# Mutations in a minibinder against an HPt domain-containing protein

The target is an HPt domain-containing protein.

Target sequence: MSETPNLSYIEALSDGDDAFKHKILNIIKNEYILEREIYTKNLLSKDHIATADNVHKLKHKISILGLEKSYELAHEYEHQLREGKFNLKDKFEFTLSTIANFLKTI

Starting binder sequence: GIELARLLLMEGEKMKKKAQDAYPKASPDLKRITRHFLRVANKFLRAVRKFLKKAEAGQDADEEEDEVMYLLVKFIKALQKLKAAAAQ

Structure prediction before any mutation:
Amino acid sequence: MSETPNLSYIEALSDGDDAFKHKILNIIKNEYILEREIYTKNLLSKDHIATADNVHKLKHKISILGLEKSYELAHEYEHQLREGKFNLKDKFEFTLSTIANFLKTI
Amino acid sequence: GIELARLLLMEGEKMKKKAQDAYPKASPDLKRITRHFLRVANKFLRAVRKFLKKAEAGQDADEEEDEVMYLLVKFIKALQKLKAAAAQ
């Protein structure tokens, strides 16, 4: 089965408190937007260390949205970036786009 | 950031208190799972407080924020295990 973003972890944390759930989701959405913008800027400048730091932060958002395979890919991409390798860029950015589309629907 | 960490602190303390209150009446097996959750919760909440102390003082707290996010997933998984065990 293909992996899809989901709210299972966030719902467990919220424990039926919808107000809390909405607050935490709004914060995650806003942080994700900013972190992705910074990633894009650092990637365009070819600052591979700063880009790896951005991927490090983004992979935590990937994990909390239940994307275990995408987390493993982001971890590998982060490692490659620290060595100046960009081979996983397109696959990682597909994950970012998938998350962006998911966050718009919720 | 600081806003997320404040929400996590409040919710984490509530969950910790609920587990503490339930502990004396739990079966021996549920007590073991509850103790594990409380250890994970304490570690997570300590990381949140450390982050907030530095961040609210205007200091660079990036490493502390990473630790919070790492421990958050461990805390959620321990919470899920506790909830599943308590439902039996």
């Amino acid at each position: 089965m293909s992996e899809t973003p989901n709210l299972s972890y966030i719902e467990a944390l919220s424990d039926g408190d919808d107000a809390f759930k909405h607050k935490i989701l709004n914060i995650i959405k806003n942080e994700y937007i900013l972190e992705r913008e910074i990633y894009t800027k650092n990637l365009l400048s070819k600052d591979h260390i700063a880009t790896a730091d951005n991927v490090h932060k983004l992979k935590h958002k990937i994990s909390i949205l239940g994307l275990e395979k995408s987390y493993e890919l982001a971890h590998e991409y982060e490692h490659q970036l620290r060595e100046g390798k960009f081979n996983l860029k397109d696959k990682f950015e597909f994950t970012l786009s998938t998350i962006a589309n998911f966050l718009k629907t919720i | 950031g600081i806003e997320l960490a404040r929400l996590l602190l409040m919710e984490g303390e509530k969950m910790k208190k609920k587990a503490q209150d339930a502990y004396p009446k739990a079966s021996p097996d549920l007590k073991r799972i509850t103790r594990h959750f409380l250890r994970v919760a304490n570690k997570f909440l300590r990381a949140v407080r450390k982050f907030l102390k530095k961040a609210e003082a205007g200091q660079d707290a990036d490493e502390e924020e990473d630790e919070v996010m790492y421990l958050l997933v461990k805390f959620i998984k321990a919470l899920q295990k506790l909830k599943a065990a308590a439902a039996q």

All structures and binding outcomes here are computed predictions, not measurements.

## p.Lys14Arg and p.Lys77Met

Q: What does replacing these two binder lysines do?

A: Predicted affinity hardly changes, so the starting sequence remains the working design. Arg14 forms a salt bridge with target Asp15, while Met77 loses the lysine's contact with target Tyr9. The gain and loss may cancel.

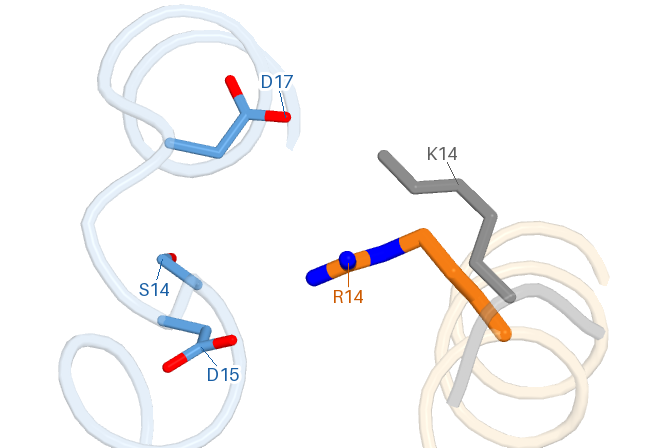
p.Lys14Arg, with the old side chain gray, the new one orange, and target Ser14, Asp15 and Asp17 blue. Throughout, dashed lines are the polar contacts of just the one model drawn; the text goes by what most predictions agree on, which may be fewer bonds.

## p.Gly1Lys and p.Glu3Met

Q: How does the binder fare with these N-terminal mutations?

A: It is expected to bind about as well, and neither is kept. Gly1's backbone hydrogen bond to target Glu31 gives way to a lysine near the similarly charged target Lys57. Met3 only grazes target Ile27, which Glu3 rests against.

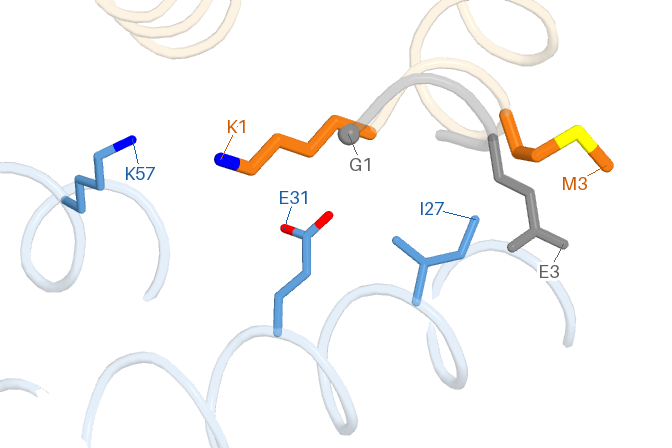
p.Gly1Lys and p.Glu3Met beside target Ile27, Glu31 and Lys57.

## p.Glu11Gln and p.Lys83Gln

Q: What if two charged binder residues become glutamine?

A: The pair is expected to enhance affinity and enters the working design. Gln11 keeps its contact with target Phe20 and adds packing and a backbone hydrogen bond at target Leu13. Gln83 trades a salt bridge with target Asp15 for a hydrogen bond, and lies against target Ala12 while still bonding to its backbone.

Unlike glutamate, glutamine can donate a hydrogen bond to a backbone carbonyl, which may suit position 11, but neither mutation is tested alone.

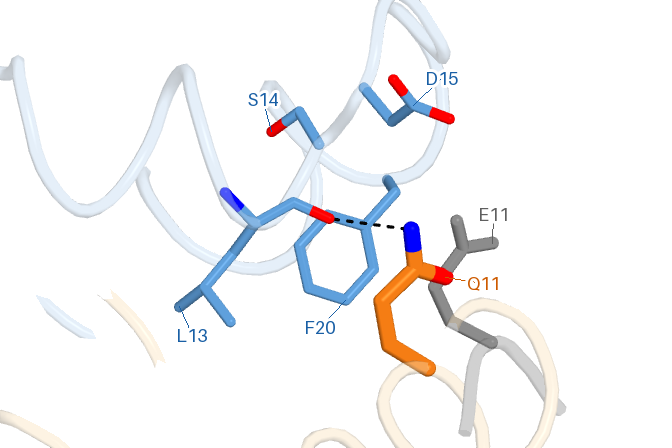
p.Glu11Gln with target Leu13, Ser14, Asp15 and Phe20.

## p.Glu3Gly and p.Asp66Gly

Q: What follows from removing two acidic binder side chains?

A: Modelled affinity stays level, and the working design stands. Gly3 removes a negative charge near target Glu31 but loses packing with target Ile27, and Gly66 gives up the salt bridge to target Lys59. Relief from repulsion may offset those losses.

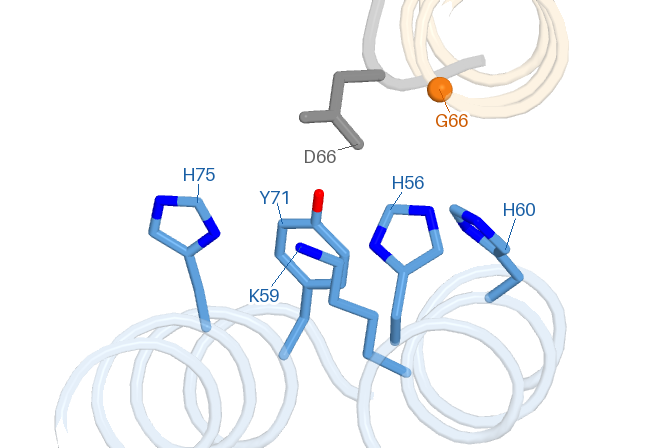
p.Asp66Gly near target His56, Lys59 and His60.

## p.Leu7Val and p.Glu65Lys

Q: How do a smaller side chain in binder helix 1 and a charge reversal in helix 3 combine?

A: This mutant is about as likely to bind, by the model, and is set aside. Val7 still meets target Phe20 and Lys23, exchanging Ile24 for Ile27. Lys65 loses the glutamate's hydrogen bonds to target His56 and His60; the contacts do not explain why that costs so little.

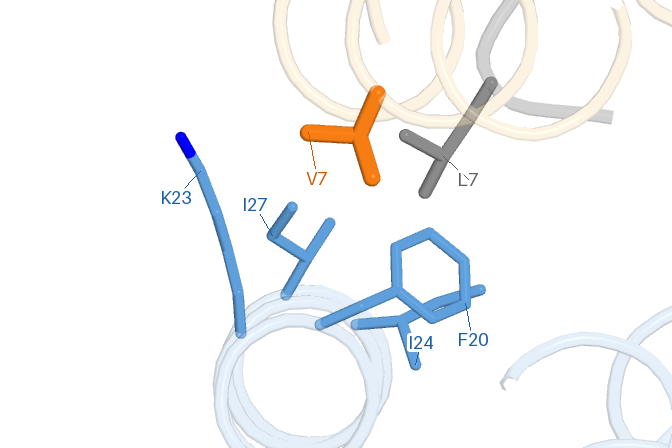
p.Leu7Val among target Phe20, Lys23, Ile24 and Ile27.

## p.Leu7Trp and p.Gln11Leu

Q: What does more hydrophobic bulk on binder helix 1 do?

A: It is expected to reduce affinity, so both mutations are dropped. Trp7 adds target Ile27 to its contacts, but binder Leu4 loses target Ile24. Leu11 retains only target Phe20, and its side chain cannot hydrogen-bond to the target backbone. Either that lost bond or the indole's size could be responsible.

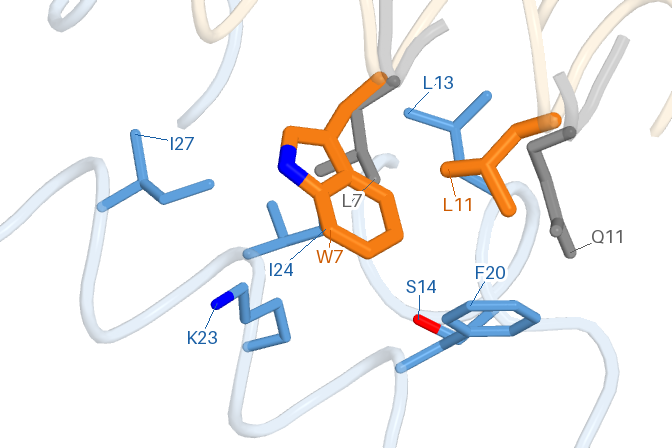
p.Leu7Trp and p.Gln11Leu with target Leu13, Phe20, Ile24 and Ile27.

## p.Asp21Glu and p.Val73Glu

Q: Do two new binder glutamates matter?

A: They leave expected affinity much the same and are not retained. Position 21 has no lasting target contact either way. Glu73 brings a negative charge near target Glu68, which valine only brushes, while binder Leu8 gains possibly compensating contact with target Leu13.

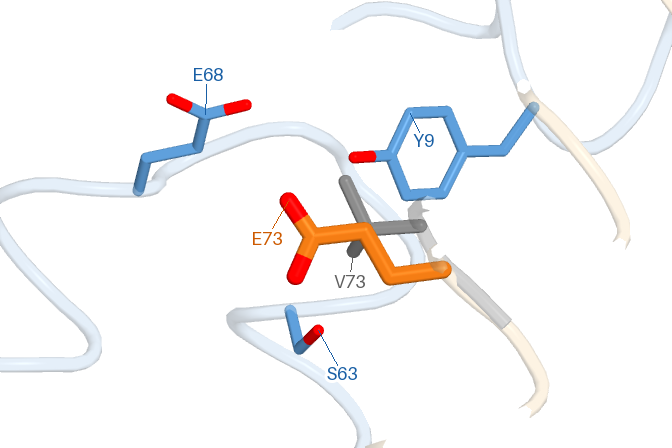
p.Val73Glu near target Tyr9, Ser63 and Glu68.

## p.Met15Tyr and p.Gln80Arg

Q: How do larger side chains fare at binder positions 15 and 80?

A: The mutant is expected to be a weaker binder, and the working design stays. Tyr15 adds hydrogen bonds to the backbone of target Ala12 and Leu13, but binder Gln83 loses its own bond to that alanine. Arg80 bonds to target Ser8's backbone and gives up Gln80's packing against target Ala12. The larger residues may disturb the fit there.

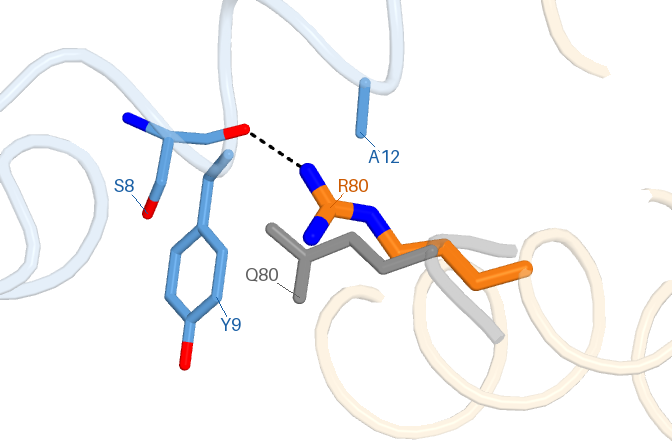
p.Gln80Arg beside target Ser8, Tyr9 and Ala12.

## p.Glu3Lys

Q: What does reversing the charge at binder position 3 do by itself?

A: The design becomes more likely to bind, by the model, and Lys3 is carried forward. Glu3 rests on target Ile27 close to target Glu31, whereas Lys3 only skims both. Binder Asp66 also gains a hydrogen bond to target His60.

Reduced repulsion is a plausible cause. If so, the earlier Met3 and Gly3 mutants, which also remove the acid, must carry offsetting costs.

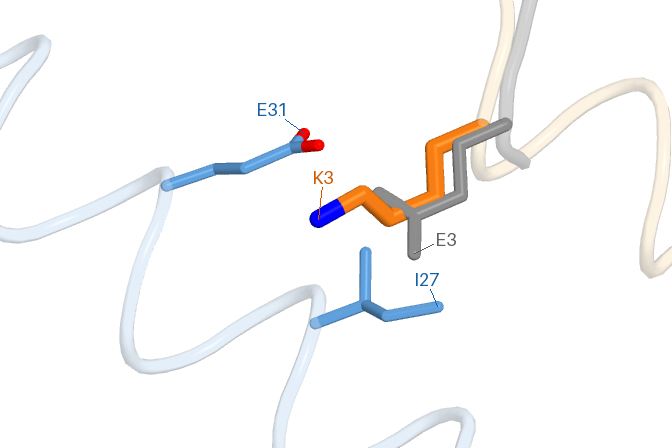
p.Glu3Lys with target Ile27 and Glu31.

## p.Ile76Glu and p.Gln80Arg

Q: What happens when binder helix 3 takes on these opposite charges?

A: They are expected to reduce affinity sharply and are discarded. Glu76 keeps the isoleucine's contact with target Tyr9 but loses Leu13, and binder Lys77 loses its salt bridge to target Glu68. Arg80 still engages target Ser8 and Ala12. Placing a carboxylate against a hydrophobic patch is probably costly, though Arg80 may contribute.

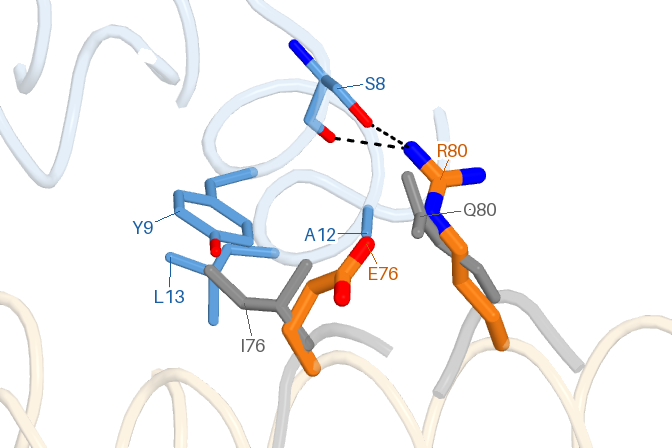
p.Ile76Glu and p.Gln80Arg with target Ser8, Tyr9, Ala12 and Leu13.

## p.Asp66Tyr

Q: How does an aromatic ring compare with aspartate at binder position 66?

A: Binding is less likely, by the model, so Asp66 stays. Tyr66 lies against target His56, Lys59 and His75, but forfeits the salt bridge to Lys59 and the hydrogen bond to His60. This polar patch appears to suit a carboxylate better than a ring.

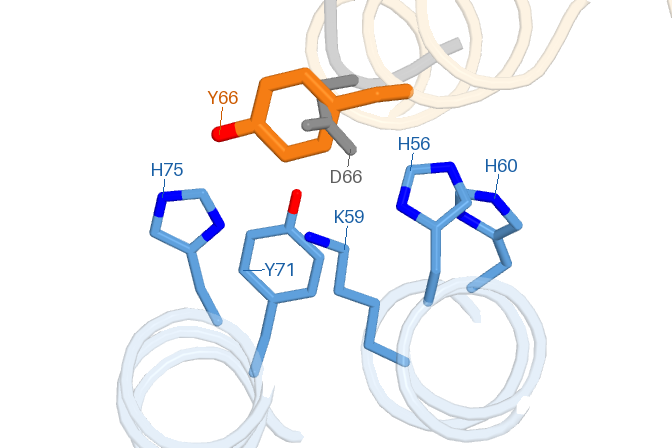
p.Asp66Tyr among target His56, Lys59, His60 and His75.

## p.Asp66Gln and p.Gln80Tyr

Q: What about an amide at binder position 66 and a ring at 80?

A: A weaker binder is expected, and neither mutation is kept. Gln66 hydrogen-bonds to target His56 instead of engaging Lys59 and His60. Tyr80 meets target Tyr9 but loses the Ser8 bond and Ala12 packing. Lost polar pairings at either site could explain the decline.

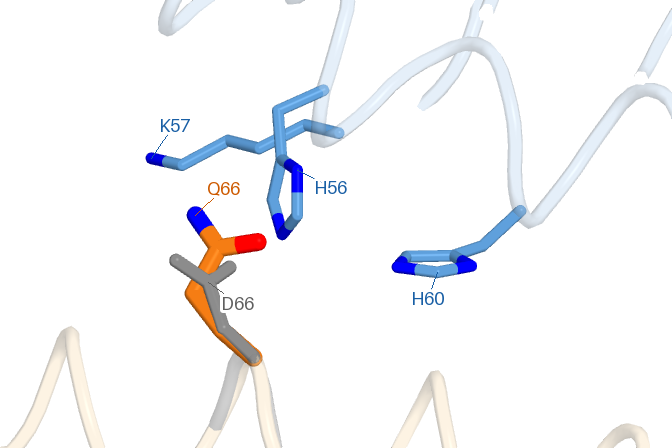
p.Asp66Gln near target His56, Lys57 and His60, with the old binder overlaid on the new pose.

## p.Met69Ala

Q: Does side-chain length matter at binder position 69?

A: Shortening it has little effect on predicted affinity, and Met69 remains. Alanine still contacts target His60, suggesting that the rest of the methionine adds little.

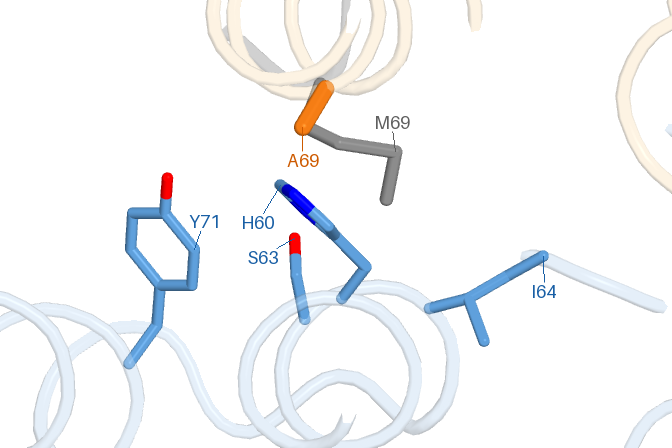
p.Met69Ala beside target His60, Ser63, Ile64 and Tyr71.

## p.Lys3Arg and p.Glu65Val

Q: What comes of exchanging one basic binder residue for another while replacing an acid with valine?

A: The combination is expected to reduce affinity and is not adopted. Arg3, like lysine, scarcely reaches target Ile27. Val65 loses the hydrogen bond to target His56 and most contact with His60, while binder Asp66 loses its bridge to target Lys59. Disruption of this polar cluster may matter, although the earlier Lys65 mutant suggests that Glu65 itself is replaceable.

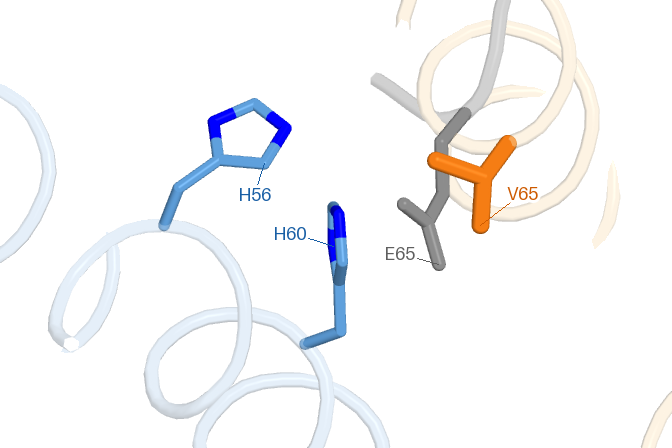
p.Glu65Val with target His56 and His60.

## p.Leu8Phe and p.Met15Leu

Q: How do two hydrophobic exchanges in binder helix 1 fare?

A: This mutant is expected to be a stronger binder and becomes the working design. Phe8 preserves contact with target Leu13, and Leu15 now reaches that leucine while staying against target Asp15. Binder Leu4 and Leu7 also gain target Ile27. Fuller burial of nonpolar surface may be the reason, with each mutation's share unresolved.

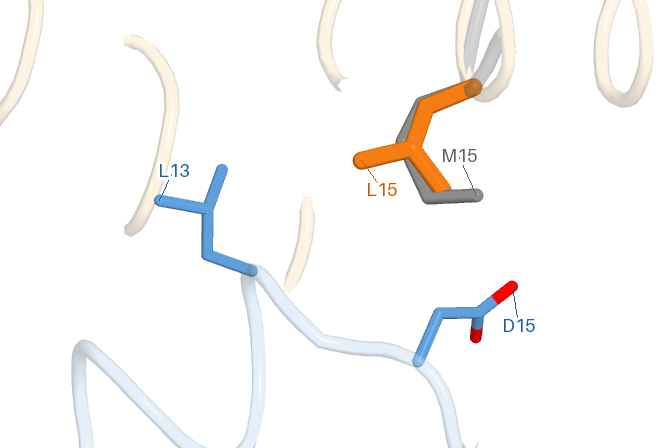
p.Met15Leu beside target Leu13 and Asp15.

## p.Lys3Ala

Q: What if binder position 3 becomes small and neutral?

A: Expected affinity is about the same, and Lys3 stays. Both residues rest against target Ile27. This suggests that losing the glutamate matters more than gaining a positive charge.

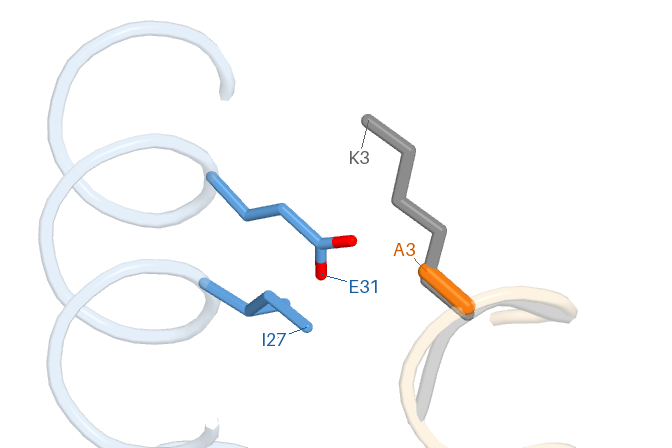
p.Lys3Ala with target Ile27 and Glu31.

## The final design

The best design carries p.Glu3Lys, p.Leu8Phe, p.Glu11Gln, p.Met15Leu and p.Lys83Gln, and is expected to be a far stronger binder than the start.

Final sequence: GIKLARLFLMQGEKLKKKAQDAYPKASPDLKRITRHFLRVANKFLRAVRKFLKKAEAGQDADEEEDEVMYLLVKFIKALQKLQAAAAQ

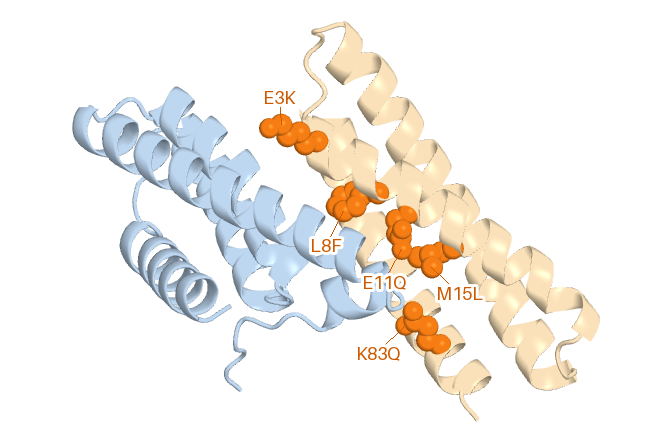
The final complex, with the target pale blue, the binder pale orange, and side chains that differ from the start as orange spheres.

## What this target wants

The predictions favor hydrophobic side chains at binder positions 4, 7, 8, 15, 75 and 76, covering target Tyr9, Leu13, Phe20, Ile24 and Ile27. Alongside them, they favor binder glutamines at 11, 80 and 83, which hydrogen-bond to target Ser8 and the stretch from Ala12 to Asp15. Binder Glu65 and Asp66 suit target His56, Lys59 and His60, although some paired replacements are tolerated. Binder positions 3 and 69 accept alanine.

By the model, glutamate at binder position 3 and tyrosine at 66 are best avoided. Evidence from pairs also argues against Trp7 with Leu11, Arg3 with Val65, bulky residues at 80 and, most strongly, Glu76 with Arg80.